# A nanobody against UPF0102 protein SAMN02745126_04698

The target is UPF0102 protein SAMN02745126_04698, from Pseudomonadota.

Target sequence: MTTETRQKAHRLGHTAEWRAVWRLRLAGYSIIARRYKTKLGEIDIVARRGSVLAFVEVKARADLETAAFALHGRQFGRVARAASLFVARHPQYAAHSLRFDAVLVVGMWPRHLPDVWRAPE

Starting nanobody, numbered sequentially along the chain: DVQLQASGGGSVQAGGSLRLSCVASQNISRFLMMGWYRQVPGSQRERVALILGDITDYAGSVEGRFTISRDNAKNSIYLQMNNLKPEDSAVYYCRALHRGPYWGQGTQVTVSS

In silico complex, binder last:
Amino acid sequence: MTTETRQKAHRLGHTAEWRAVWRLRLAGYSIIARRYKTKLGEIDIVARRGSVLAFVEVKARADLETAAFALHGRQFGRVARAASLFVARHPQYAAHSLRFDAVLVVGMWPRHLPDVWRAPE
Amino acid sequence: DVQLQASGGGSVQAGGSLRLSCVASQNISRFLMMGWYRQVPGSQRERVALILGDITDYAGSVEGRFTISRDNAKNSIYLQMNNLKPEDSAVYYCRALHRGPYWGQGTQVTVSS
């Protein structure tokens, strides 16, 4: 991947994250954190609405199928471990229902998919 | 692993309708995506319709004529195909994306002039 291509991909990801934030705020979510990084993994957006604490993955692609496959390839195990650290460091959310969501940005359109992943039983 | 059983194919005259069904071996409420693809011999499988949560997506050639739907109680998705054309003739495949991608067995749709 060339330097120009990498820079374009970075700009698209930045724009997609902003659109995801906007979409979530319109749906009544408060944005608690963005790009939350830990040694165990990273979370694109942490958002809250009522008793739900959502850990949100953002994927931006030209079409819905490609975005869905990009989401499927995401290592949610790492996201779940990072989410556990987040809750441990922010005990005010200990009683919240934890949910793993996605926002798929197809072109310029953010689409929110709640509850796309649950940890294995 | 997920097993997918597609059915509902058959022969129909142009302008007719068919309804395809795909039954999964486990609860589909947790699937990231399900959908229908089709293949004409000698060509790659092409996307026909996808469903992700409440979002549906269609190939341009079928939009307005085909409708994908989901019934979680029956662990099934459906493809209602209206106003069928000869170019819709193909083997139709159900696909699911859960922990991995899965394909069902194909069901033949033949539309005669």

Every structure and every effect on binding described here is a computer prediction, and none has been measured.

## Around target His72

Q: Binder Gly100, in CDR3, only grazes target His72. What does p.Gly100Phe do?

A: The variant scores above the starting design and becomes the running best. Phe100 also just brushes His72, and binder Arg30 loses its salt bridge to target Asp115, so the contacts do not explain the gain.

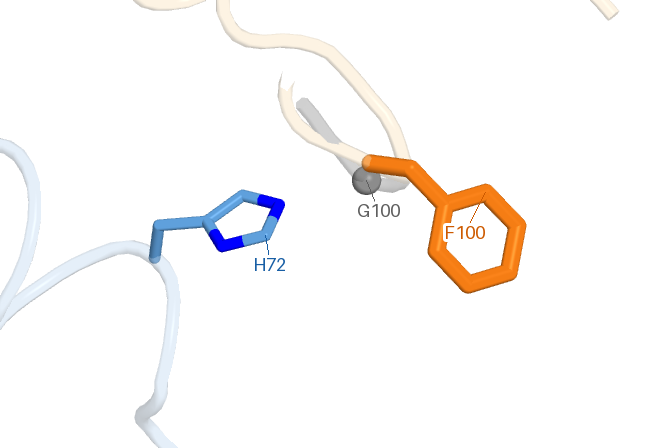
Close-up of p.Gly100Phe, with the old side chain in gray, the new one in orange and target His72 in blue. The close-ups each come from a single predicted structure, whose polar contacts are dashed; only those that persist from model to model count as bonds in the text.

Q: Binder Leu32, in CDR1, rests against target Leu71, His72 and Val116. Binder Arg95, in CDR3, touches target Phe69 and forms a salt bridge with Glu65. How does p.Leu32Asn + p.Arg95Pro fare?

A: It scores far below the running best, and the binder cannot be placed reliably. Asparagine brings a polar amide to a largely nonpolar patch, while proline removes a charge and constrains the backbone. Either or both could be responsible.

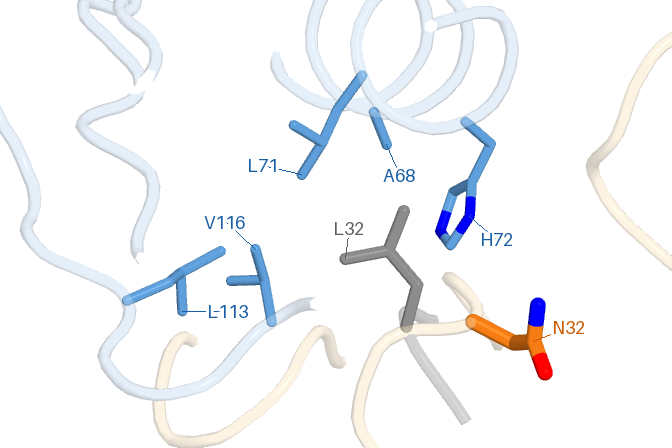
The p.Leu32Asn mutation with target Ala68, Leu71, His72, Leu113 and Val116.

## CDR2 beside target Leu64 and Arg111

Q: Binder Asp57, in CDR2, lies against target Leu64. What follows from p.Asp57Ile?

A: This variant falls far below the running best, with no dependable model of the complex. Isoleucine looks like a natural partner for leucine, so that contact does not explain the loss. Aspartate's charge or its influence on local shape may matter.

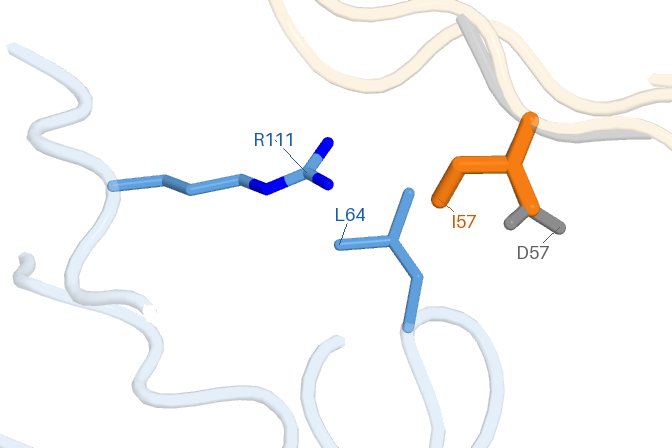
The p.Asp57Ile variant laid onto the earlier design's pose, with target Leu64 and Arg111.

Q: Binder Ile55, also in CDR2, contacts target Arg111 and Leu113 on a strand. Where does p.Ile55Phe land?

A: It lands below the running best, and its position on the target is uncertain. A larger hydrophobic side chain is apparently not enough to improve the fit against this strand.

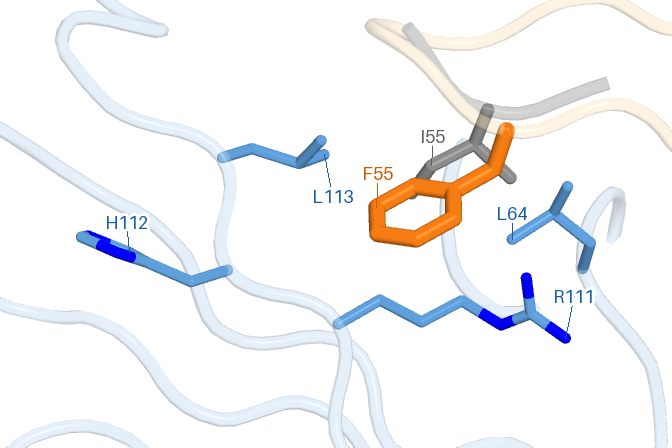
The p.Ile55Phe mutation beside target Leu64, Arg111, His112 and Leu113.

## The target helix from Ala68 to His72

Q: Binder Met33, in CDR1, leans on target Phe69. What is the effect of p.Met33Trp?

A: The variant scores far below the running best and yields no trustworthy arrangement of the two chains. Methionine is slim and flexible, and the rigid double ring of tryptophan may not fit the same space.

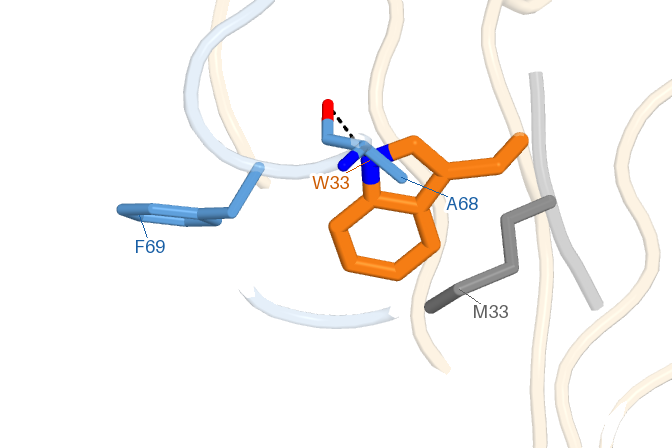
The p.Met33Trp mutation with target Ala68 and Phe69.

Q: Binder Leu32 still meets target Leu71, His72 and Val116. How does p.Leu32Ile compare?

A: It scores below the running best, with a placement too doubtful for contacts to be read. The two side chains have the same size and similar hydrophobicity, which points to shape: isoleucine branches closer to the backbone.

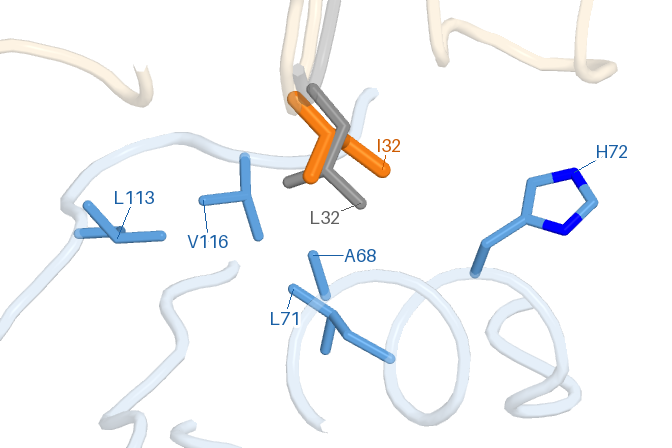
The p.Leu32Ile mutation among target Ala68, Leu71, His72, Leu113 and Val116.

Q: Binder Leu97, in CDR3, sits against target Ala68, Phe69 and His72. What happens with p.Leu97Lys?

A: The result is far below the running best, and no reliable complex emerges. Lysine probably brings a charge into a mostly nonpolar contact, where it would give up water without gaining an acidic partner.

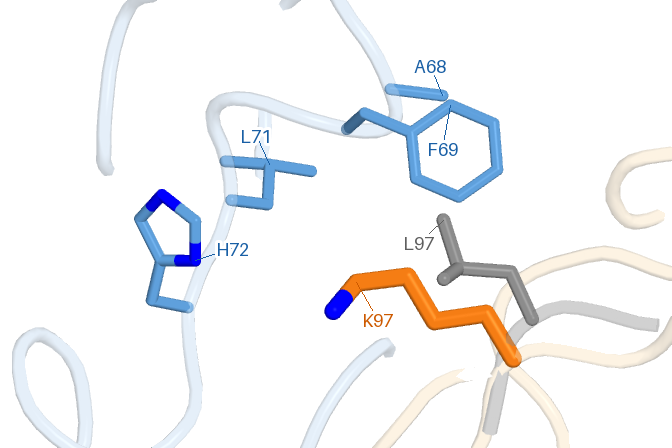
The p.Leu97Lys mutation with target Ala68, Phe69, Leu71 and His72.

## Where the target's helix and strand meet

Q: Binder Leu52, in CDR2, touches target Leu64 and Ala68, while binder Arg95 pairs with target Glu65 and lies against Phe69. What comes of p.Leu52Thr + p.Arg95Lys?

A: Together they score far below the running best, leaving the binding geometry unresolved. Threonine is smaller and more polar than leucine, and lysine keeps arginine's charge but lacks its flat guanidinium group. Their effects cannot be separated here.

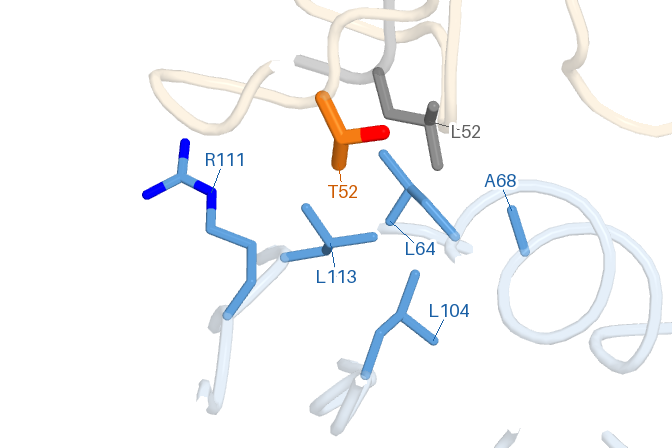
The p.Leu52Thr mutation with target Leu64, Ala68, Leu104, Arg111 and Leu113.

Q: With binder Leu52 still against target Leu64 and Ala68, what does p.Leu52Val do?

A: It scores above the running best and is carried forward. Val52 contacts target Leu64 and Leu113. Binder Met33 now reaches target Ala68, while binder Leu32 loses target Val116. A shorter side chain that stays nonpolar may let the surfaces settle together more comfortably.

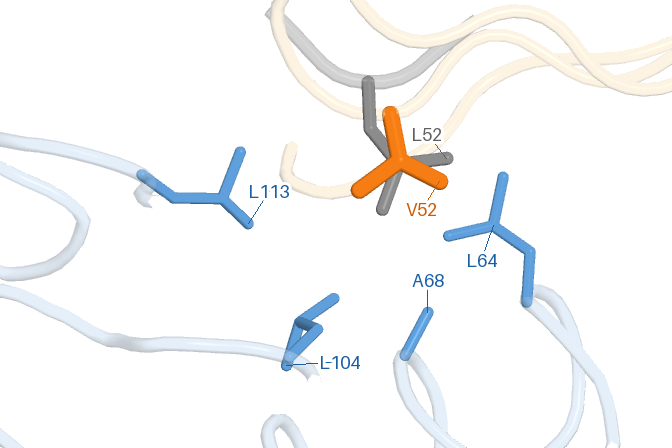
The p.Leu52Val mutation among target Leu64, Ala68, Leu104 and Leu113.

Q: Binder Ile55 now touches target Leu64 and Arg111. How does p.Ile55Gln fare?

A: The variant comes in below the running best. Gln55 stays against target Arg111 and hydrogen bonds to it but leaves Leu64, and binder Val52 picks up target Ala68. The new hydrogen bond probably does not make up for the lost nonpolar surface.

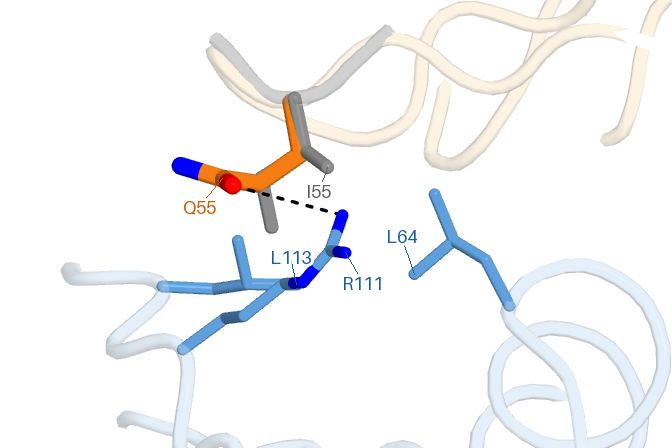
The p.Ile55Gln mutation beside target Leu64, Arg111 and Leu113.

Q: Binder Leu32 now lies against target Ala68, Leu71 and His72. What follows from p.Leu32Phe?

A: This one scores below the running best. Phe32 keeps target Leu71 and His72 but loses Ala68, and binder Met33 gains a contact with target Glu65. Taken with the isoleucine variant, this suggests that the site prefers leucine's particular shape.

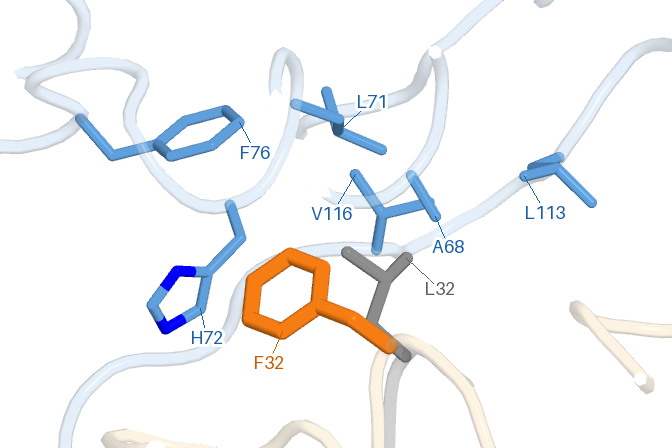
The p.Leu32Phe mutation with target Ala68, Leu71, His72, Phe76, Leu113 and Val116.

Q: Binder Val52 meets target Leu64 and Leu113. Where does p.Val52Glu land?

A: It lands far below the running best, without a credible placement on the target. Burying a carboxylate between two leucines is likely to be costly, and glutamate is also longer than valine.

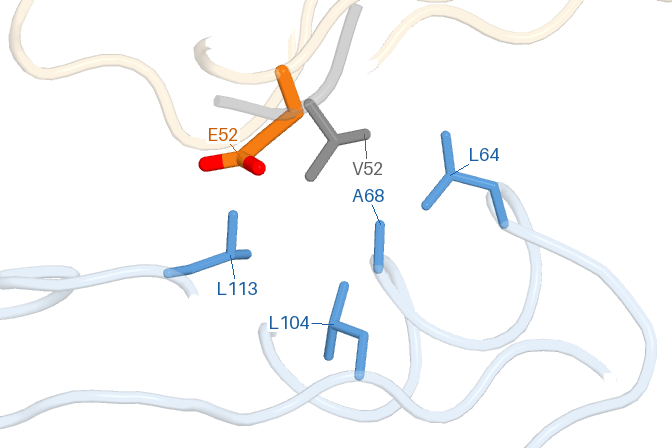
The p.Val52Glu variant laid onto the earlier design's pose, with target Leu64, Ala68, Leu104 and Leu113.

Q: Binder Leu97 currently contacts target Phe69 and His72. What is the effect of p.Leu97Gly?

A: The variant drops far below the running best, and how the chains meet is unclear. Glycine removes the side chain and loosens the backbone. Since lysine also fares poorly here, the position seems to need nonpolar bulk.

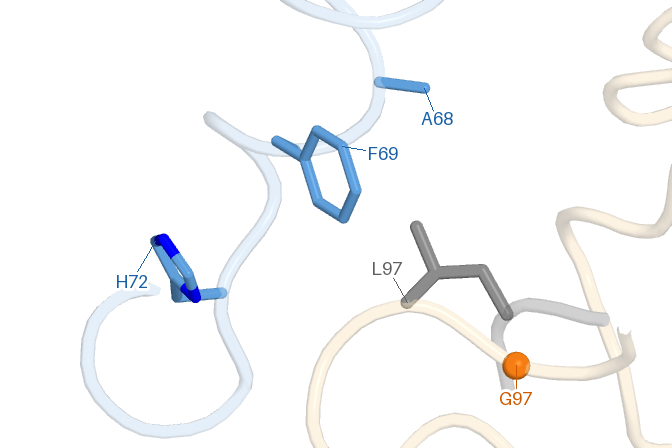
The p.Leu97Gly mutation with target Ala68, Phe69 and His72.

## Along the target's strand and adjoining loop

Q: Binder Ile55 rests on target Leu64 and Arg111. What happens with p.Ile55Tyr?

A: Scoring above the running best, this variant takes its place. Tyr55 lies against target Arg111 and Leu113 and hydrogen bonds to the backbone of His112, while binder Val52 gains target Ala68. Phenylalanine offers a ring and glutamine a polar tip, yet both score below isoleucine, so tyrosine's advantage probably lies in combining the two.

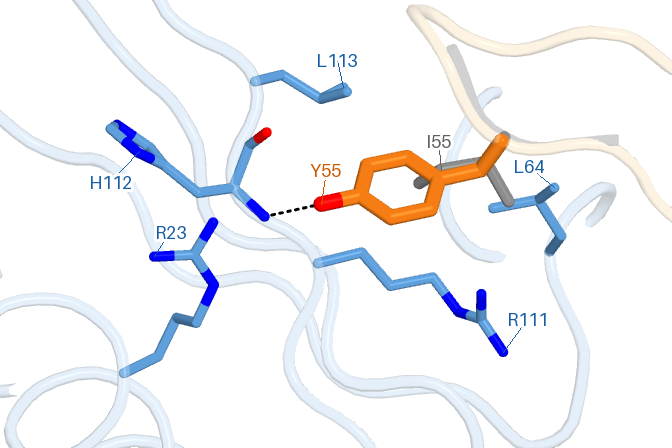
The p.Ile55Tyr mutation with target Arg23, Leu64, Arg111, His112 and Leu113.

Q: Binder Thr56, in CDR2, makes only glancing contact with target Leu64. How does p.Thr56Val compare?

A: It scores about level with the running best, so Thr56 stays. Val56 has equally little contact with Leu64. Exchanging a hydroxyl for a methyl group probably matters little at the margin of the interface.

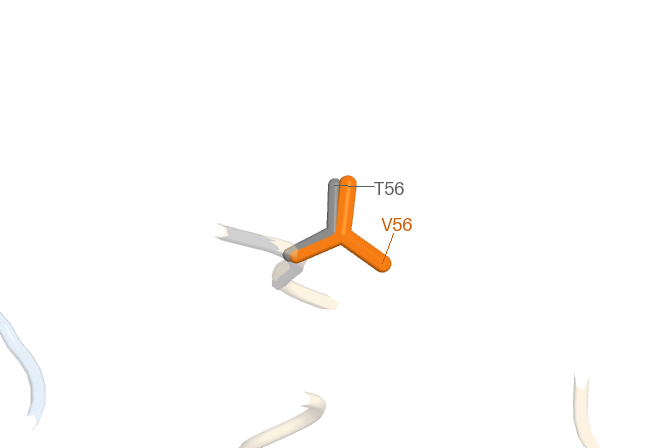
The p.Thr56Val mutation, with no target residue near enough to be drawn.

Q: Binder Gly53, in CDR2, scarcely reaches target Leu113, and binder Pro101, in CDR3, presses on target Phe69. What comes of p.Gly53Arg + p.Pro101Ala?

A: The pair scores above the running best, and both mutations are kept. Arg53 lies along target Leu113 and hydrogen bonds to the backbone of Pro114, while Ala101 only skims target Phe69. Target Ala68 gains a contact with binder Leu97 and loses one with binder Val52. Arginine's added reach is a plausible cause, but neither mutation is tested alone, so neither can take the credit.

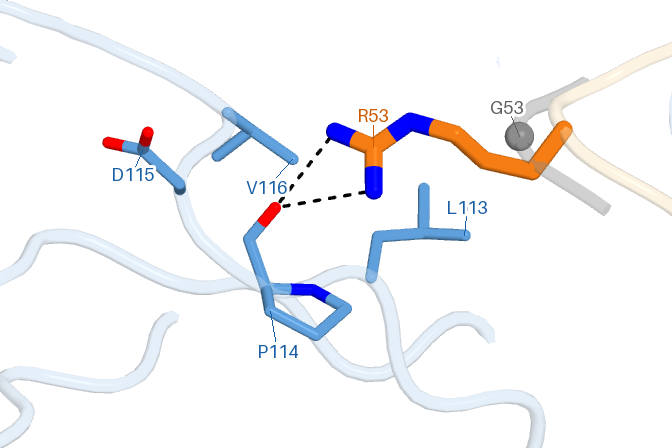
The p.Gly53Arg mutation beside target Leu113, Pro114, Asp115 and Val116.

Q: Binder Arg30, in CDR1, again has a salt bridge with target Asp115 and hydrogen bonds to its backbone. It also touches target Arg118, bringing two positive charges close. What does p.Arg30Trp do?

A: It scores below the running best, and Trp30 finds no consistent contact with the target. The interactions with Asp115 appear to be worth more than any relief from repulsion by Arg118.

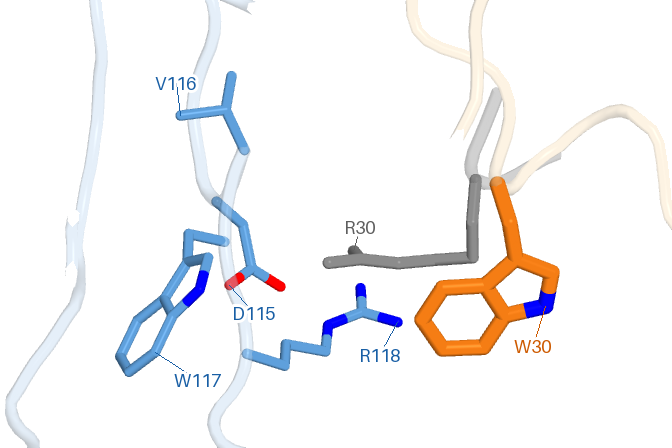
The p.Arg30Trp mutation with target Asp115, Val116, Trp117 and Arg118.

## The whole interface

The best design overall carries p.Leu52Val + p.Gly53Arg + p.Ile55Tyr + p.Gly100Phe + p.Pro101Ala. It scores far above the starting design, and its interface is predicted with confidence.

Final sequence: DVQLQASGGGSVQAGGSLRLSCVASQNISRFLMMGWYRQVPGSQRERVALIVRDYTDYAGSVEGRFTISRDNAKNSIYLQMNNLKPEDSAVYYCRALHRFAYWGQGTQVTVSS

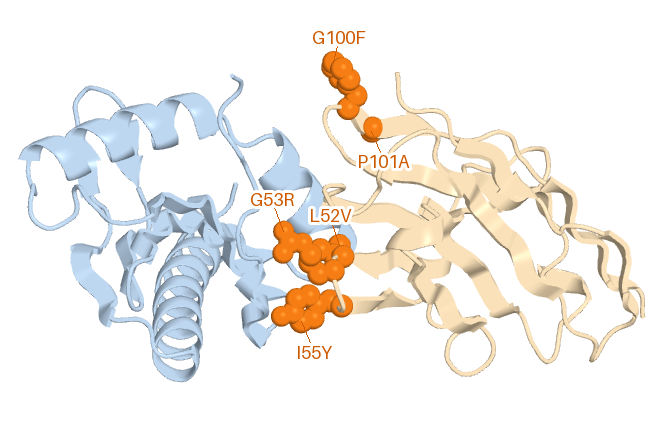
The whole final complex, with the target in pale blue, the binder in pale orange and the side chains that differ from the start as orange spheres.

Against the target's helical residues Leu64, Ala68, Phe69, Leu71 and His72, the predictions favor nonpolar binder side chains of modest size: leucine at 32 and 97, methionine at 33 and valine at 52.

Along the target's strand and loop, they favor long side chains with polar tips that can reach the backbone. Binder Tyr55 bonds to target His112, and binder Arg30 to target Asp115. Binder Arg53 does likewise with target Pro114, although its benefit is seen only together with Ala101. The predictions also favor binder Asp57 and Phe100, for reasons the contacts leave open.

Other modelled contacts are never tested individually. Binder framework residues Tyr37, Arg47 and Leu50 meet target Glu65, the first through a hydrogen bond and the second through a salt bridge. Binder Arg95 rests on target Phe69, and the backbones of binder His98 and Arg99 hydrogen bond to target His72.

In the binder, the predictions argue against a charge at 52 or 97, glycine at 97, tryptophan at 30 or 33, isoleucine or phenylalanine at 32, and isoleucine at 57. At 55, they disfavor both a ring without a polar tip and a polar tip without a ring.